Interviewer: We start with a nanobody against a bacterial DUF1801 domain-containing protein.

Target: MKAVAVSVDAYITGFPPATQAVLKQLRSVINTTARQAEEKISYGMPAFILHGKNLLYYAGYKNHVALYAIPNVKEFQKDYSKYKTSGKGTIQFPLDKPLPVTLIKRIVKYRIQQLTPKP

Starting binder: QVQLVESGGGLVQAGGSLRLSCTASGYTVDTFLDAWYRQAPGKERELVAAIVDGDYTPYADSVKGRFTISRDNTKNTVSLQMDSLKPEDTAVYYCNAEDYSSDDPDVEDFWGQGTQVTVSS

Predicted complex (target, then binder):
């Protein structure tokens, strides 16, 4: 079990270098896609907050990183089938393969739309 | 309306065990995030344990190896098994849940009323 970190930077620093690199890349992709989102630690892991609501969470593991609160909709079902998922709101990305940056950006954009009130 | 009901608190001797339970009504069976927090007198509320989508289960350093969070979807209940209790575990324990799986994209935090755990030396 990993200690609960006080900041996203501290959280990432607690991992081996290979995991840190992938966590930093994941963080950057989300941050640049959701520029208005705020970062904090929520439930012992990094979270992005948009409009006072949870946009996405992520966590590091020995051999993968995970992204939480992903959309569970038809549009992504084929893309998700390439990865280990919970069938609900979790997707895992193995450390020994490149992150699917385009897919992650699409996930983030979809979540932004879900959290944005319609006029 | 979601309601969280905590149970299982009480007075216990150091080295003893307690099991806290938190039952939700109005939830879908597939809640996304469940957690236990605690607040000791004069201290800020701190995360004790969480369970995220049945996958990620972070624990505070101070309880690691002694406490276990689990969820029973058939009873819509989140439990905290507390073993090897110490006087410093004395606090009000709160359950917390988030449900993002509804048709409403807003994520709402729900909190229980709290249950007192007192560990005597």
């Amino acid at each position: 079990m990993k200690a609960v970190a006080v900041s996203v930077d501290a959280y990432i620093t607690g991992f081996p270098p290979a995991t840190q690199a992938v966590l930093k890349q994941l963080r950057s992709v989300i941050n640049t896609t959701a520029r208005q989102a705020e970062e904090k630690i929520s439930y012992g892991m990094p979270a992005f907050i948009l409009h006072g609501k949870n946009l996405l969470y992520y966590a590091g593991y020995k051999n993968h990183v995970a992204l939480y609160a992903i959309p569970n909709v038809k549009e992504f079902q084929k893309d998700y089938s390439k990865y280990k998922t919970s069938g609900k709101g979790t997707i895992q990305f193995p450390l020994d393969k490149p992150l699917p940056v385009t897919l992650i950006k699409r996930i983030v954009k979809y979540r932004i739309q879900q959290l944005t009130p319609k006029p | 309306q979601v309601q969280l009901v905590e149970s299982g608190g009480g007075l216990v001797q150091a080295g003893g065990s307690l099991r806290l339970s938190c039952t939700a009504s109005g939830y879908t069976v597939d809640t996304f995030l469940d957690a236990w927090y605690r607040q000791a007198p004069g201290k800020e509320r701190e995360l004790v344990a969480a369970i995220v989508d049945g996958d990620y289960t972070p624990y505070a350093d101070s309880v690691k190896g002694r406490f276990t969070i689990s969820r029973d979807n058939t009873k819509n209940t989140v439990s905290l098994q507390m073993d090897s209790l110490k006087p410093e575990d004395t606090a009000v324990y709160y359950c917390n849940a988030e449900d993002y799986s509804s048709d409403d994209p807003d994520v709402e935090d729900f909190w229980g009323q709290g249950t007192q755990v007192t560990v005597s030396s």

How does it sit?

Designer: The structures and binding effects here are all computed predictions, with no experimental measurements behind them. Numbering runs sequentially along each chain, without an antibody scheme.

Binder residues L33, A35, L47, A50, N96 and E98 surround target Y43, the last two hydrogen bonding to it. In CDR2, V52 rests against target M45 and Y68, while D53 forms a salt bridge with target K88. In CDR3, D106 pairs with target K53.

Interviewer: What does L33Q+P58G do in the first round?

Designer: Predicted affinity falls, so the start remains the working design. L33 lies against target Y43 and Y57, and P58 only grazes that Y43. Polar glutamine may suit those rings poorly, or glycine may loosen CDR2, but the variant has no reliable pose to judge from.

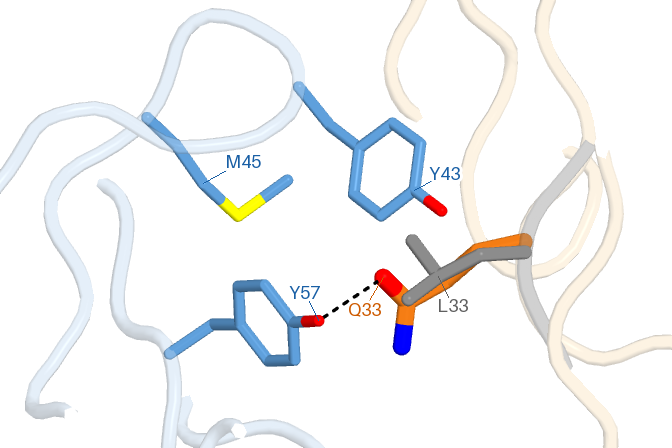
L33Q beside target Y43, M45 and Y57, with the old side chain gray, the new one orange and target residues blue. Dashes in these pictures mark polar contacts in a single prediction; the description keeps to bonds found in a majority of the models.

Interviewer: And D106R, in CDR3?

Designer: The modelled interaction is about as strong, and the replacement is left out. The salt bridge to target K53 gives way to a hydrogen bond from the binder's backbone, so the charge pair seems dispensable here.

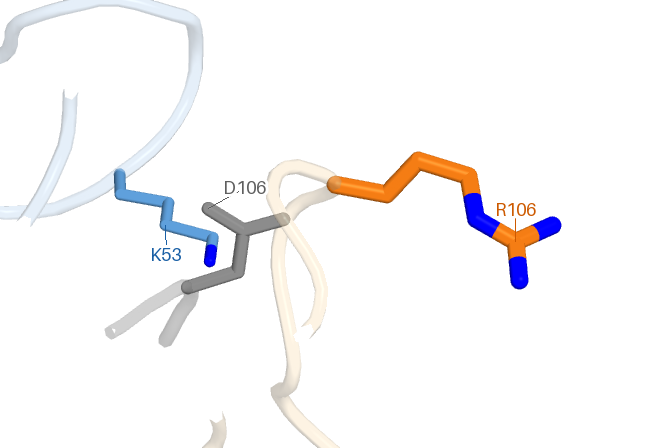
D106R near target K53, with the old binder laid onto the new pose.

Interviewer: What about A50L, in CDR2?

Designer: Predicted affinity holds level, so alanine stays. Leucine still touches target Y43, but the pose shifts. New contacts with target M1 may offset those lost with target M45, T90 and A3.

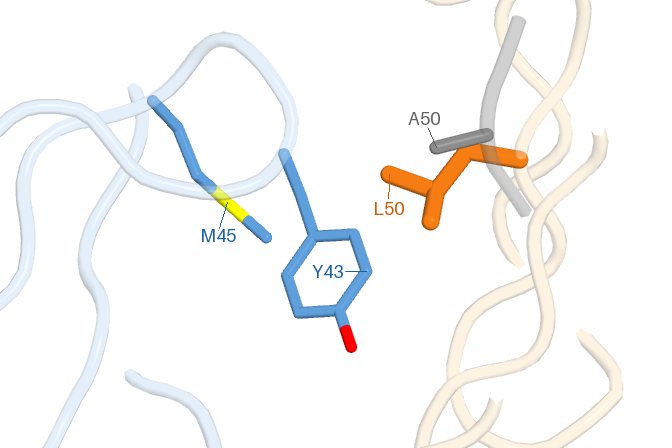
A50L with target Y43 and M45.

Interviewer: How does L33I+E108Y fare?

Designer: The modelled interaction gets stronger, and this becomes the working design. Isoleucine keeps CDR1's hydrophobic contact with target Y43 and Y57, while binder position 108 has no stable partner before or after. Framework Y37 now meets target Y43 and binder P105 reaches target L115, though binder D53 stops resting on target K88. Better packing is plausible, but neither replacement can be credited alone.

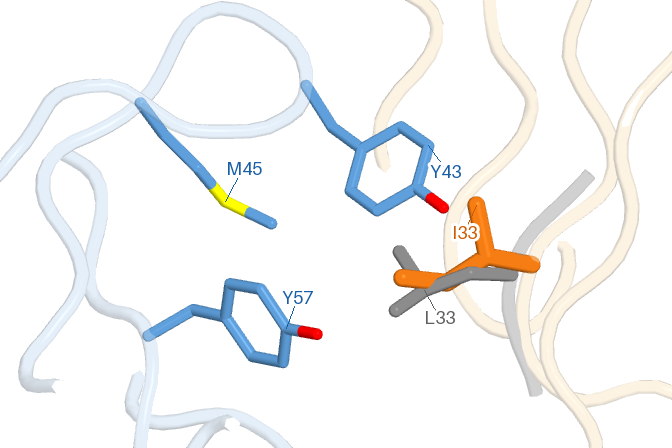
L33I with target Y43, M45 and Y57.

Interviewer: Then D34N+V107T?

Designer: Predicted affinity hardly moves, and neither is kept. These CDR1 and CDR3 positions make no lasting target contact in either form. Binder F32 merely trades target G89 for Y57.

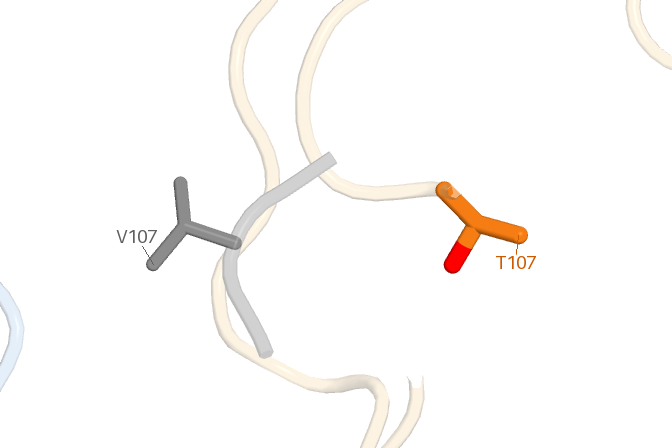
V107T, with the old binder laid onto the new pose and no target residue close enough to draw.

Interviewer: What comes of D53V+S102G?

Designer: The modelled interaction gets weaker, so both are dropped. Valine leans on target K88 but cannot make aspartate's hydrogen bonds to target S86 and T90. Glycine in CDR3 gains a backbone hydrogen bond with target N72, while binder E98 loses its bond to target N54. A greasy side chain may suit binder position 53 poorly, though glycine's flexibility could also contribute.

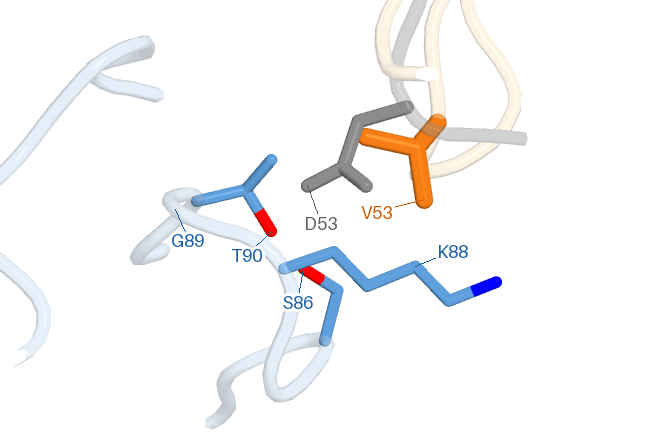
D53V with target S86, K88, G89 and T90.

Interviewer: And F32I, in CDR1?

Designer: Predicted affinity rises, and I32 joins the working design. Phenylalanine lies on target Y68 and G89, whereas the smaller isoleucine settles against target K88 and T90. That may let the loops seat better, since binder P58 now touches target G44, and binder S101 and Y108 gain hydrogen bonds to target N72 and Q114, respectively.

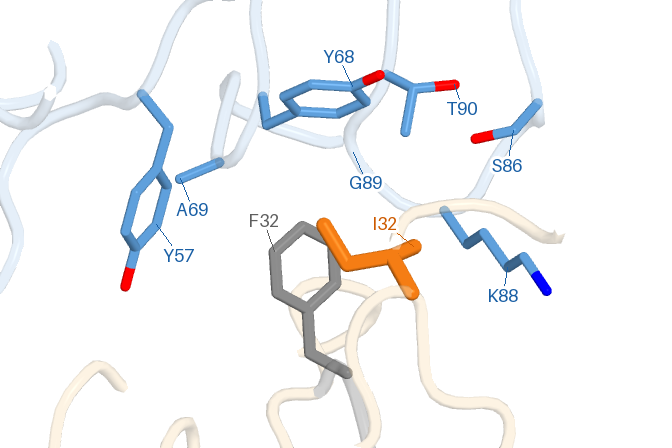
F32I with target Y57, Y68, A69, S86, K88, G89 and T90.

Interviewer: What happens with V52A+E98D?

Designer: Predicted affinity falls sharply, and the pair is discarded. Alanine keeps target Y68 but loses M45. Aspartate, one carbon shorter than glutamate, still hydrogen bonds to target Y57 but no longer to Y43 or N54. Either shortening could be responsible.

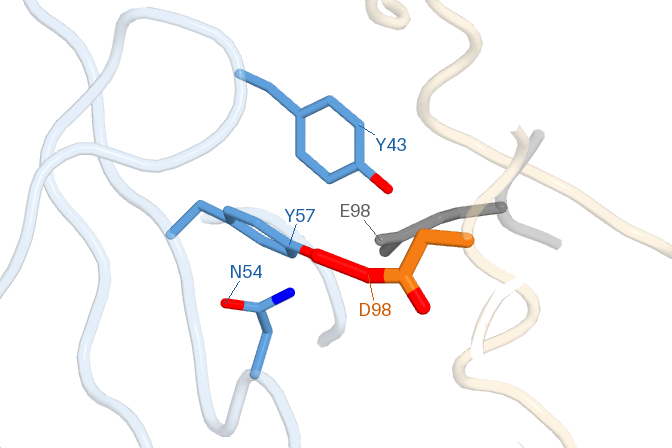
E98D with target Y43, N54 and Y57.

Interviewer: And S101L+D106R, both in CDR3?

Designer: The modelled interaction gets much weaker, leaving the working design unchanged. Position 101 loses its backbone hydrogen bond to target N72, and arginine puts a positive charge near target K53. D106R alone is neutral in the starting design, so the cause may be leucine, repulsion in this newer setting, or both.

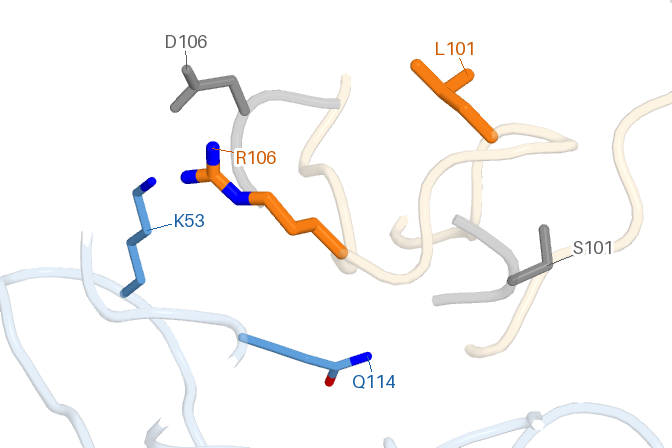
S101L+D106R with target K53 and Q114, the old binder laid onto the new pose.

Interviewer: What does E98D do by itself?

Designer: Predicted affinity falls steeply, so glutamate stays. The hydrogen bonds to target Y43 and N54 disappear again. Since the charge is unchanged, the likely problem is reach.

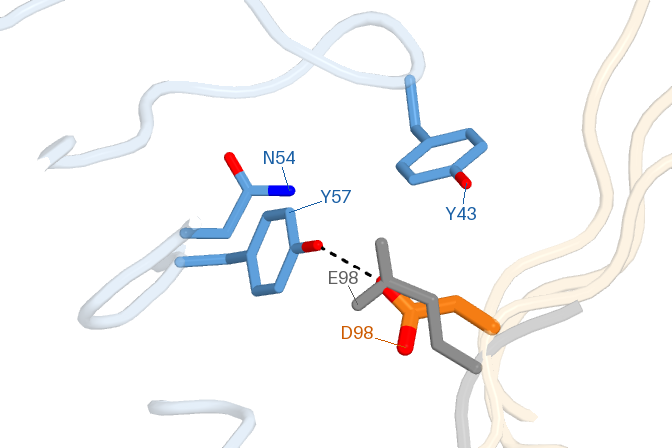
E98D beside target Y43, N54 and Y57.

Interviewer: And in the combination E98D+D109I?

Designer: The modelled interaction again gets far weaker, and neither is adopted. D98 holds only its hydrogen bond to target Y57. Further along CDR3, isoleucine just brushes target Y43 and N54, apparently too little to compensate.

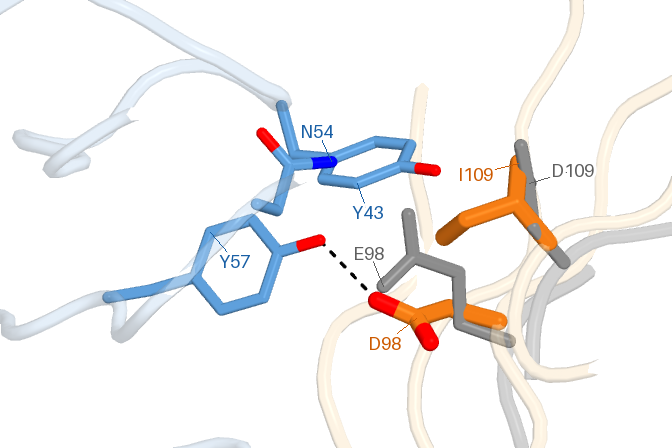
E98D+D109I with target Y43, N54 and Y57.

Interviewer: How about D53S?

Designer: Predicted affinity is essentially unchanged, and aspartate remains. Serine keeps contact with target Y68 but gives up the hydrogen bond to target T90. Neither that bond nor the charge seems essential, and a small polar residue may be enough.

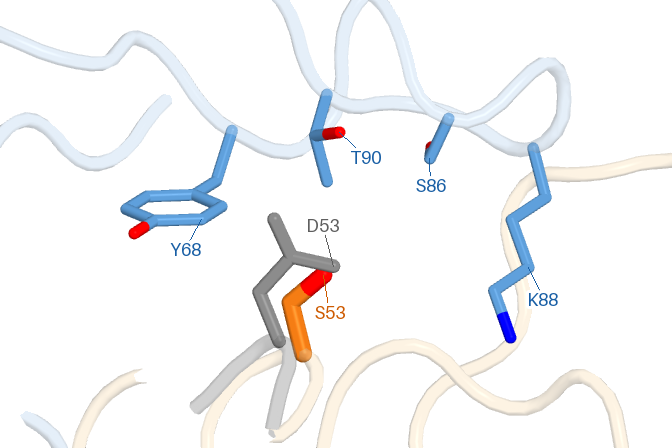
D53S with target Y68, S86, K88 and T90.

Interviewer: What does the round with Y59L+Y108L show?

Designer: Predicted affinity falls, so both tyrosines stay. In CDR2, L59 still touches target M1, but in CDR3, L108 has no hydroxyl to bond with target Q114. Framework K64 also loses its hold on target M1 and K2. The two replacements' effects cannot be separated.

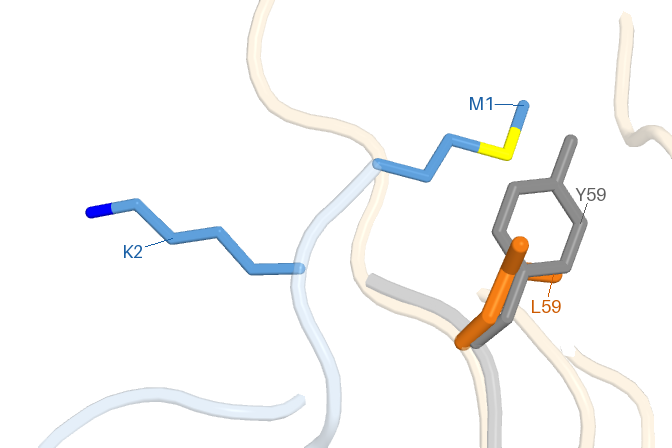
Y59L with target M1 and K2.

Interviewer: And V52Y?

Designer: The modelled interaction gets much weaker, and valine is retained. It fits against target M45 and Y68, where a tyrosine ring may be too bulky. That is only an inference, as the variant yields no dependable pose.

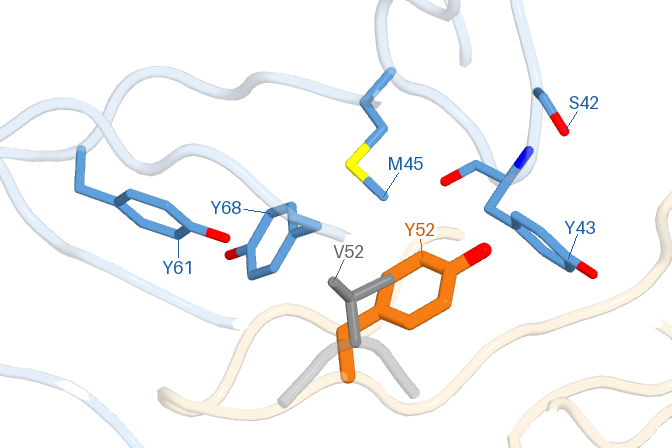
V52Y laid onto the earlier design's pose, with target S42, Y43, M45, Y61 and Y68.

Interviewer: What about Y100D, in CDR3?

Designer: Predicted affinity falls a long way, so tyrosine stays. Its ring rests on target A69, whereas aspartate lies against target K88, and binder D30 loses its salt bridge to that lysine. Lost aromatic packing and competition for the lysine are both plausible causes.

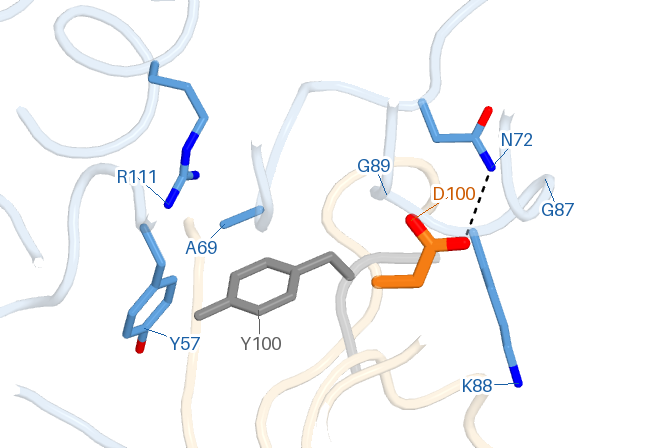
Y100D with target Y57, A69, N72, G87, K88, G89 and R111.

Interviewer: And G54D+E98R?

Designer: The modelled interaction gets stronger, and both enter the working design. Arginine keeps the packing and hydrogen bond with target Y43 but gives up the bonds to target N54 and Y57. Binder Y100 now bonds to that Y57 instead. This suggests that reaching target Y43 matters more than negative charge. Binder position 54 has no steady contact before or after, but a contribution from it cannot be excluded.

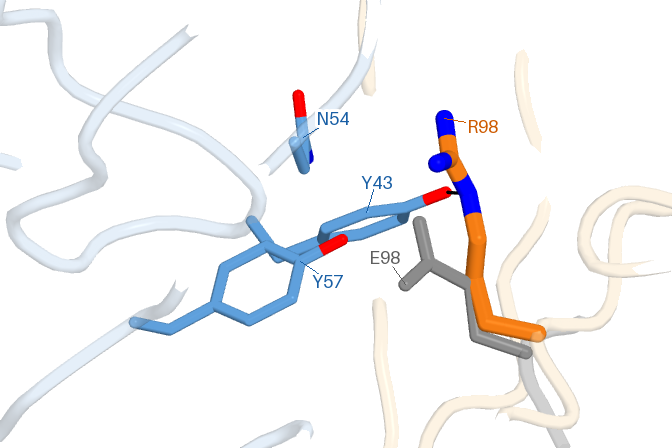
E98R with target Y43, N54 and Y57.

Interviewer: Which design comes out best overall?

Designer: The one carrying F32I+L33I+G54D+E98R+E108Y. Its predicted affinity is far above the start's, with moderate confidence in the modelled interface.

Final binder: QVQLVESGGGLVQAGGSLRLSCTASGYTVDTIIDAWYRQAPGKERELVAAIVDDDYTPYADSVKGRFTISRDNTKNTVSLQMDSLKPEDTAVYYCNARDYSSDDPDVYDFWGQGTQVTVSS

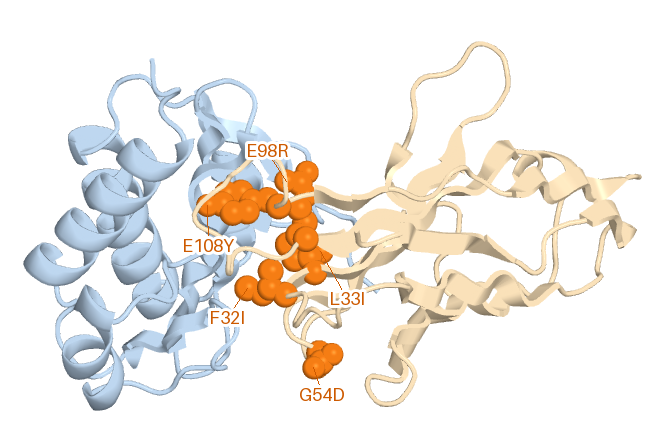
The whole final complex, with the target pale blue, the binder pale orange and side chains that differ from the start as orange spheres.

Interviewer: So what does this target want from a binder?

Designer: The predictions favor enclosing target Y43 with binder I33, A35, Y37, L47 and A50, plus hydrogen bonds from N96 and a long polar side chain at 98. They favor compact hydrophobic residues near target Y68, namely isoleucine at binder position 32 and valine at 52. Binder Y100 supplies a ring against target Y57 and A69, and either aspartate or serine serves at binder position 53.

The clearest things to avoid in the binder are aspartate at 98 or 100 and a bulky ring at 52. Glutamine at 33, alanine at 52, valine at 53 and leucine at 59, 101 or 108 are also suspect, though each appears only alongside another replacement.